Student: A tyrosine sits at the end of a strand in this site, near two consecutive glycines. The target is a bacterial thioesterase domain-containing protein, and the binder is a 72-residue minibinder.

Target: MNDADTRLVSVLDSIPYARFLGIKAELAGDEMTAVLPFAQHIVGNPMLPAIHGGVLGAFMEMTALAQLSVAAPMKRQPRTIDVSIEYLRSGRPQTTYARASIKKLGRRIANVHVEAWQETRSAPIATLRGLFLVAPSED

Starting binder: GKEIRIEVPREVIREFNAIRRALGLPPTGPVLQYVDNLRRRAFGHFPKRLRIAMEFDEDTGELVHVSITLFN

Predicted structure:
Amino acid sequence: MNDADTRLVSVLDSIPYARFLGIKAELAGDEMTAVLPFAQHIVGNPMLPAIHGGVLGAFMEMTALAQLSVAAPMKRQPRTIDVSIEYLRSGRPQTTYARASIKKLGRRIANVHVEAWQETRSAPIATLRGLFLVAPSED
Amino acid sequence: GKEIRIEVPREVIREFNAIRRALGLPPTGPVLQYVDNLRRRAFGHFPKRLRIAMEFDEDTGELVHVSITLFN
């Protein structure tokens, strides 16, 4: 297991809510895809039905935090400062995927965008863009 | 569109810190539940777009300020 894989396992294990939701990650090299399995307890509107927006938001936030930990070793865990979330379409009762793109990784601040999708990445159901407090290790 | 700015009261921020520590939630976890609770009392729909800005105490890691903007 390489250093990036070790950091990914460590960050996901350190977030009890990620374990509660059953969030998994699939790595292909340094590209990470987060996976939120469907379960009835994540439904927000049972009449549609639709996945709760708060669950999707937390899923995307955890995806960003995990991607930062994969990208570089950190002196301290990254911390969310500011996020903007857009819900583009209802999350159907099926598996949801997300990917984070680090737009900038500075010494103190990272800018990360996340897209979540169900069927195809080109038609995301929600997006997040955020600023995160980071502390990359030197060397 | 219309936007609503919410400055989260200090008592609620203390609750966020307690919930976050107890449940291991990411920082936005309790905030998004708070938004959902406010919305259910008023309208029953989760906002289409929102922004959350947070400030932390650097020594303790506790949330000390949270503002929420809800967009139409």

How do they meet?

Tutor: The binder's second strand pairs with the target strand ending at that tyrosine, Tyr87, while a loop and helix cover target Tyr17, His52 and Glu61. All structures and outcomes here are model predictions, untested by experiment.

Student: What happens with binder Gly29 to Lys and Leu50 to His?

Tutor: Helical Gly29 grazes target Glu61, and strand residue Leu50 packs and pairs with target Ile85. The candidate is predicted to be neutral, so the start remains the running best. The binder shifts, Lys29 hydrogen-bonds to target Tyr17, and His50 pairs with target Tyr87. Lost loop packing may offset these gains.

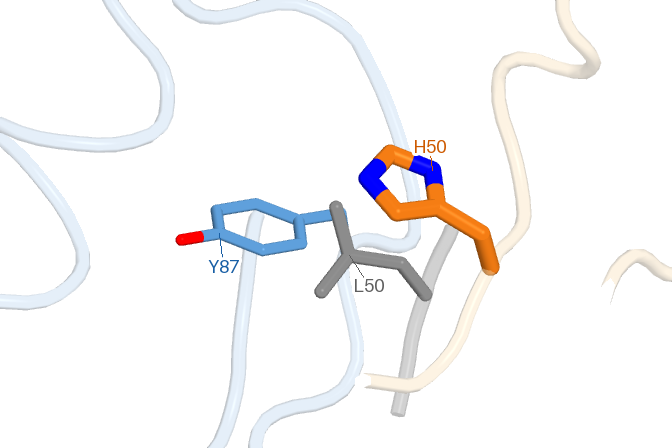
Leu50 to His near target Tyr87, with the old binder overlaid on the new pose, the old side chain gray, the new orange and the target blue. Only one of the repeated predictions is pictured each time, with dashes for its possible hydrogen bonds; some don't hold up in repeat predictions, and the text doesn't count them.

Student: And Gly61 to Glu, in a binder loop?

Tutor: The glycine only brushes target Arg79. This too is predicted to be neutral and is not kept. Glutamate stays equally peripheral, which probably explains why.

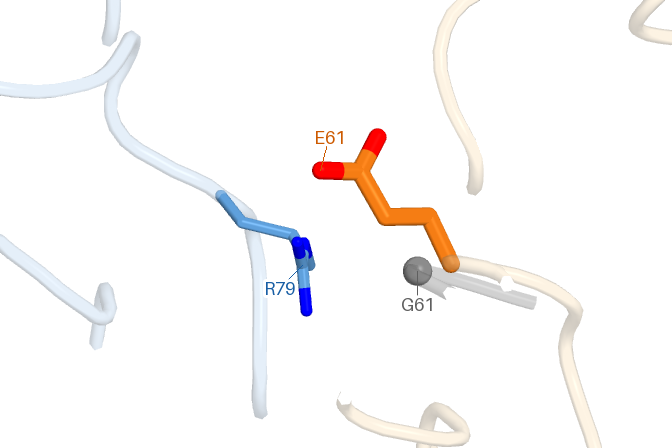
Gly61 to Glu beside target Arg79.

Student: What about Lys48 to Met, on the binder's strand?

Tutor: Lys48 shares a backbone hydrogen bond with target Tyr87. The mutation is predicted to be deleterious. That bond disappears as the pose shifts, and binder Phe46 leaves target Gly53 and Tyr87, suggesting an indirect cost.

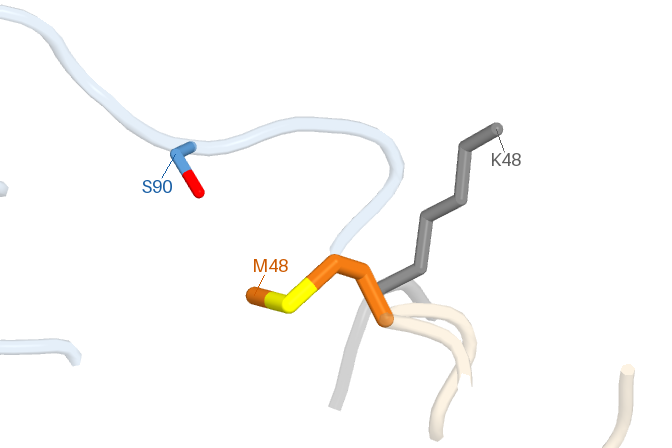
Lys48 to Met near target Ser90, with the old binder overlaid on the new pose.

Student: Binder Pro47 to Arg with Arg51 to Glu?

Tutor: Loop residue Pro47 grazes target Tyr87, and strand residue Arg51 forms a salt bridge with target Asp82. Together they are predicted to be deleterious. Arg47 finds no steady partner, while Glu51 bridges to target Arg129 in a shifted pose. The charge reversal may disturb the strand pairing, though it is not isolated.

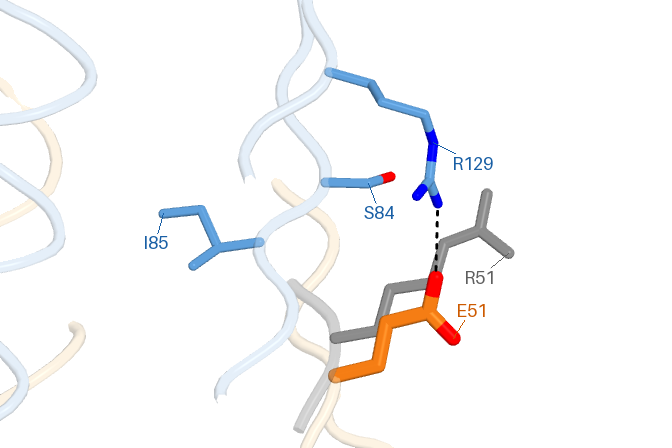
Arg51 to Glu with target Ser84, Ile85 and Arg129, the old binder overlaid on the new pose.

Student: How about binder Leu32 to Val and Ile52 to His?

Tutor: Helical Leu32 rests against target Gly54, Gly57 and Ile85, while Ile52 pairs and packs with target Val83. The prediction is deleterious. Val32 reaches only Gly54, and the new histidine pairs with Ile85 as the binder moves. Shorter reach or altered pairing could be responsible.

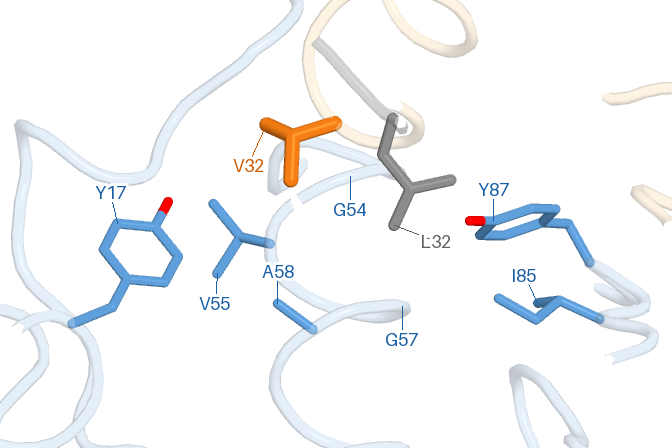
Leu32 to Val among target Gly54, Gly57 and Ile85.

Student: And binder Pro26 to Arg with Arg51 to Ser?

Tutor: Loop residue Pro26 nestles among target Tyr17, Ala58, Glu61 and Met62, and Arg51 bridges to target Asp82. This candidate is predicted to be strongly deleterious. No reliable pose emerges, so contacts cannot explain it.

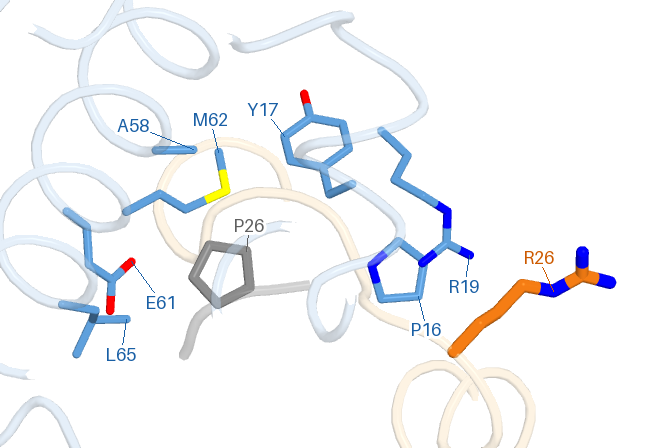
Pro26 to Arg, overlaid on the earlier pose, near target Tyr17, Ala58, Glu61 and Met62.

Student: What of binder Ala53 to Gln and Glu58 to Asp?

Tutor: Ala53, on the strand, skims target Ile81 and Asp82, while loop residue Glu58 has no stable contact. The pair is predicted to be beneficial, and both enter the running best. Gln53 skims the same residues and Asp58 brushes target Arg79, too little to explain the gain.

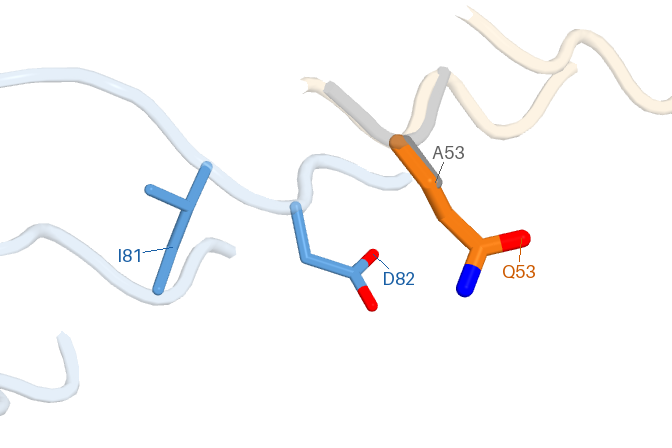
Ala53 to Gln beside target Ile81 and Asp82.

Student: Then binder Phe46 to His and Gln53 to Lys?

Tutor: Loop residue Phe46 lies against target Gly53 and Tyr87, and Gln53 lightly meets target Ile81 and Asp82. The combination is predicted to be deleterious. Lys53 packs against Asp82, but His46 makes no lasting contact, so lost aromatic packing is a plausible cause.

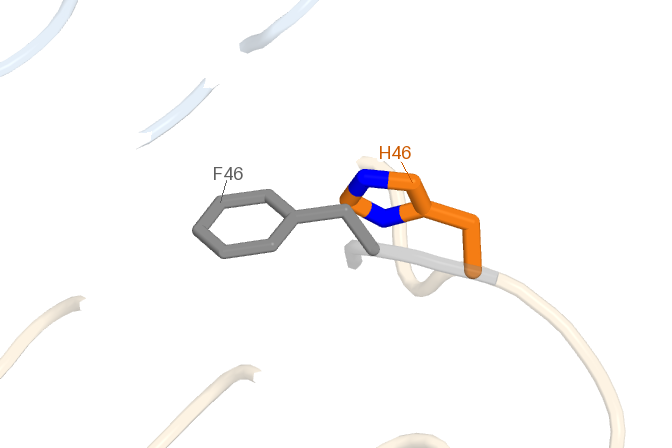
Phe46 to His, with the old binder overlaid on the new pose and no target residue close enough to draw.

Student: Gly24 to Ser, in the binder's loop?

Tutor: Gly24 shares a backbone hydrogen bond with target Tyr17. Serine is predicted to be strongly deleterious. It packs against target Pro16 instead, and nearby binder residues lose contacts with target Glu61 and Thr80. The loop may need a backbone shape that glycine adopts more easily.

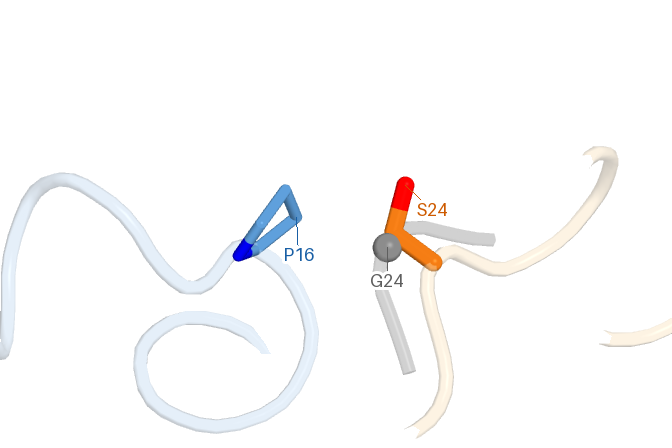
Gly24 to Ser beside target Pro16.

Student: What does binder Phe46 to Trp do?

Tutor: Phenylalanine covers target Gly53 and Tyr87. Tryptophan is predicted to be beneficial and joins the running best. It keeps both contacts, adds target His52 and Gly54, and hydrogen-bonds to Tyr87. Glycines leave the backbone exposed, which probably suits a broad, flat ring.

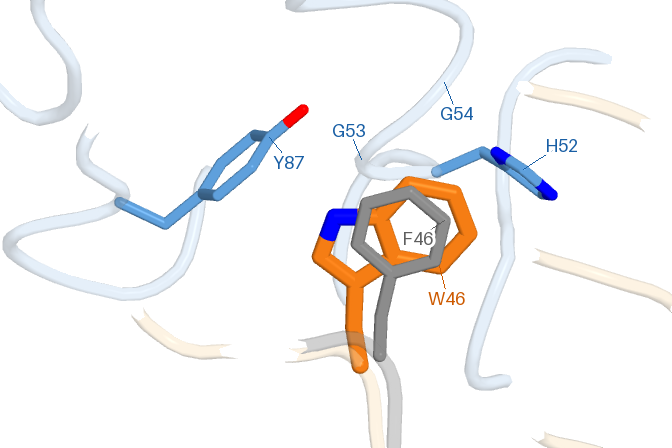
Phe46 to Trp with target His52, Gly53, Gly54 and Tyr87.

Student: And binder Trp46 to Tyr?

Tutor: Trp46 spans those four target residues and hydrogen-bonds to Tyr87. Replacing it is predicted to be deleterious. Tyrosine touches the same four without the bond, suggesting that the bond or the larger ring matters.

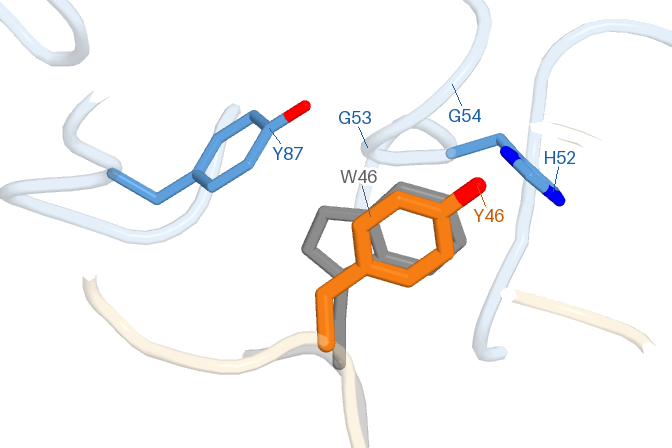
Trp46 to Tyr with target His52, Gly53, Gly54 and Tyr87.

Student: Binder Pro26 to Phe with Asp36 to Leu?

Tutor: Pro26 contacts target Tyr17, Ala58, Glu61 and Met62, and helical Asp36 hydrogen-bonds to target His52. A deleterious effect is predicted. Neither replacement holds a steady contact, so either vacated patch could account for it.

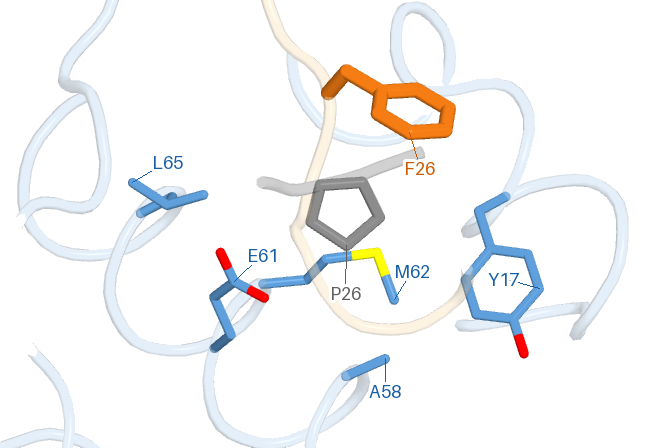
Pro26 to Phe near target Tyr17, Ala58, Glu61 and Met62.

Student: How do Arg51 to Gly and Met54 to Phe fare on the binder's strand?

Tutor: Arg51 bridges to target Asp82, while Met54 packs against target Thr80 and pairs with Ile81. They are predicted to be strongly deleterious. Phe54 keeps methionine's contacts and adds packing against Ile81, but the salt bridge vanishes. Glycine may also loosen the strand, though neither mutation is isolated.

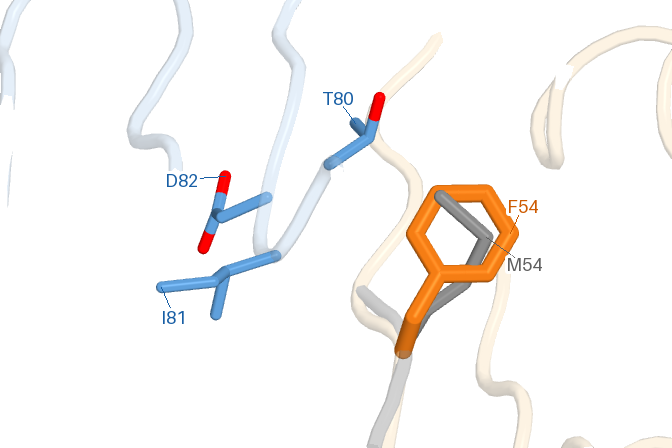
Met54 to Phe beside target Thr80, Ile81 and Asp82.

Student: And binder Leu25 to Met with Met54 to Gly?

Tutor: Loop residue Leu25 leans on target Tyr17, and Met54 engages target Thr80 and Ile81. Again the prediction is strongly deleterious. Met25 still reaches Tyr17 and the new glycine retains its backbone bond, but its packing against Thr80 goes, as does binder Phe56's against Ile81. Backbone pairing alone may be insufficient.

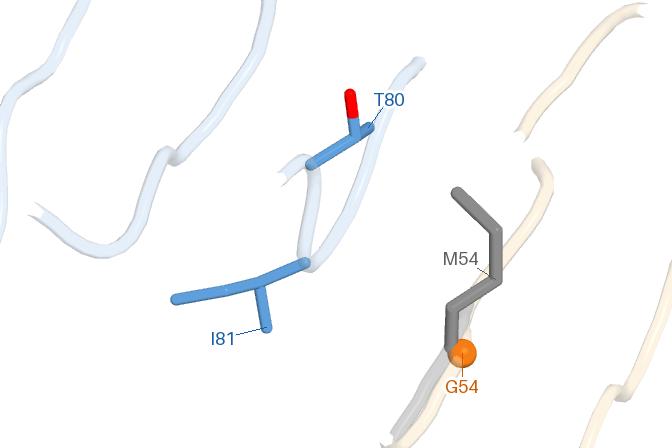
Met54 to Gly beside target Thr80 and Ile81.

Student: What about Leu32 to Ile and Asp36 to Glu, in the binder's helix?

Tutor: Leu32 covers target Gly54 and Gly57, and Asp36 hydrogen-bonds to target His52. These conservative mutations are predicted to be strongly deleterious. Ile32 still covers both glycines, but Glu36 hardly meets His52, and binder Gly24 loses its bond to target Tyr17. Exact length or branching seems to matter here.

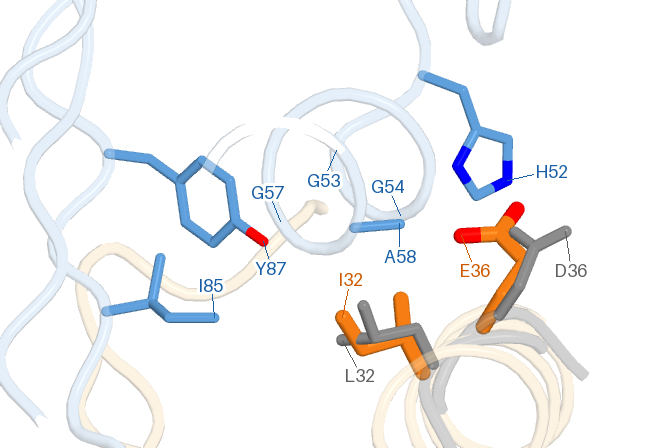
Leu32 to Ile and Asp36 to Glu near target His52, Gly54 and Gly57.

Student: Binder Pro26 to Leu?

Tutor: Proline sits among target Tyr17, Ala58, Glu61 and Met62. Leucine is predicted to be neutral and is not kept. It contacts target Ile15, Glu61, Met62 and Leu65, and this new hydrophobic packing may balance the backbone hydrogen bonds lost by binder Gly24 and Thr28.

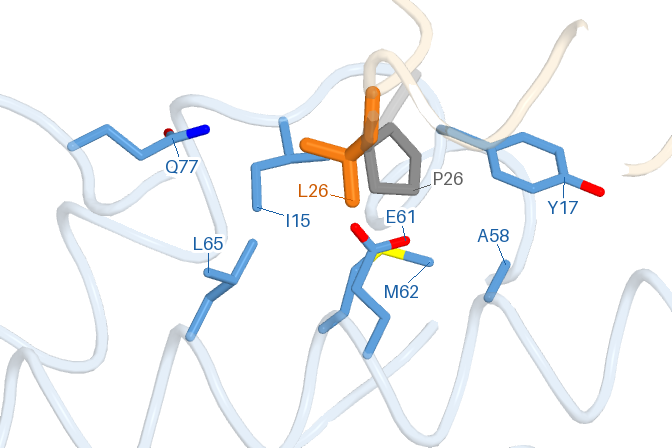
Pro26 to Leu among target Ile15, Glu61, Met62 and Leu65.

Student: And binder Leu23 to Tyr with Leu50 to Ile?

Tutor: Leu23, in the first helix, brushes target Pro16 and Tyr17. Leu50 pairs with target Ile85 and packs against it and Tyr87. The candidate is predicted to be beneficial and becomes the running best. Tyr23 remains peripheral, Ile50 keeps the backbone bond and Tyr87 contact, and binder Leu32 now packs against Ile85. Isoleucine's preference for strands may help, but the credit cannot be divided.

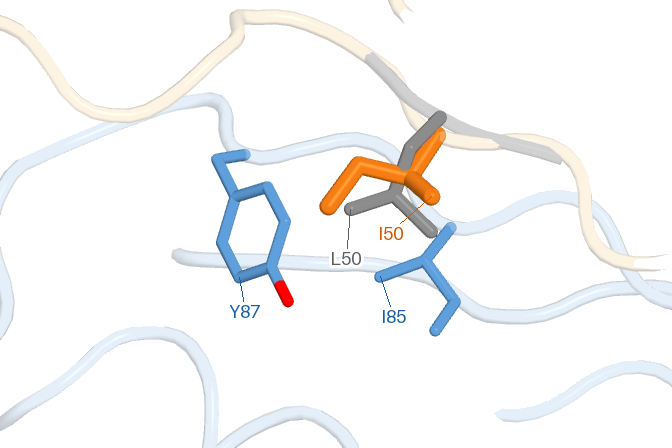
Leu50 to Ile beside target Ile85 and Tyr87.

Student: Which design is best overall?

Tutor: The one carrying Leu23 to Tyr, Phe46 to Trp, Leu50 to Ile, Ala53 to Gln and Glu58 to Asp. It is predicted to be far better than the start, with a confidently modelled interface.

Final binder: GKEIRIEVPREVIREFNAIRRAYGLPPTGPVLQYVDNLRRRAFGHWPKRIRIQMEFDDDTGELVHVSITLFN

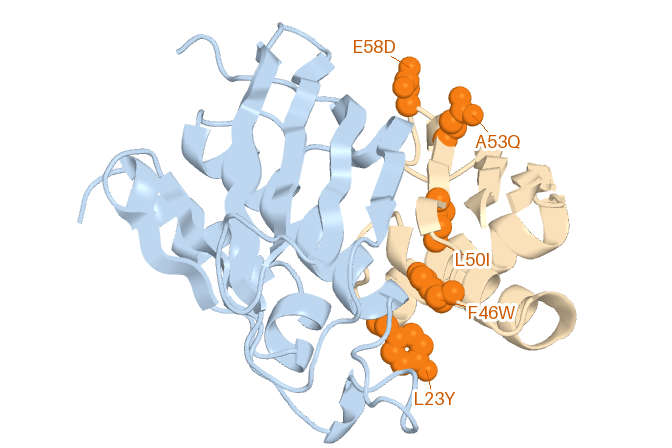
The final complex, with the target pale blue, the binder pale orange and side chains that differ from the start as orange spheres.

Student: So what does this target want from a binder?

Tutor: The predictions favor a binder strand, from Lys48 to Met54, paired along target Ile81 to Tyr87. The clearest side-chain preference is tryptophan at binder position 46, over target Gly53, Gly54 and Tyr87. Single mutations also support keeping binder Gly24 and Lys48, with proline or leucine at 26.

Paired mutations suggest, less firmly, binder Leu32 over the target's helical glycines, Asp36 at target His52, Ile50 at target Tyr87, Arg51 opposite target Asp82, and a hydrophobic side chain such as Met54 against target Thr80. The predictions disfavor candidates that put glycine in the pairing strand, remove its salt bridge, or reshape the helix side chains at 32 and 36.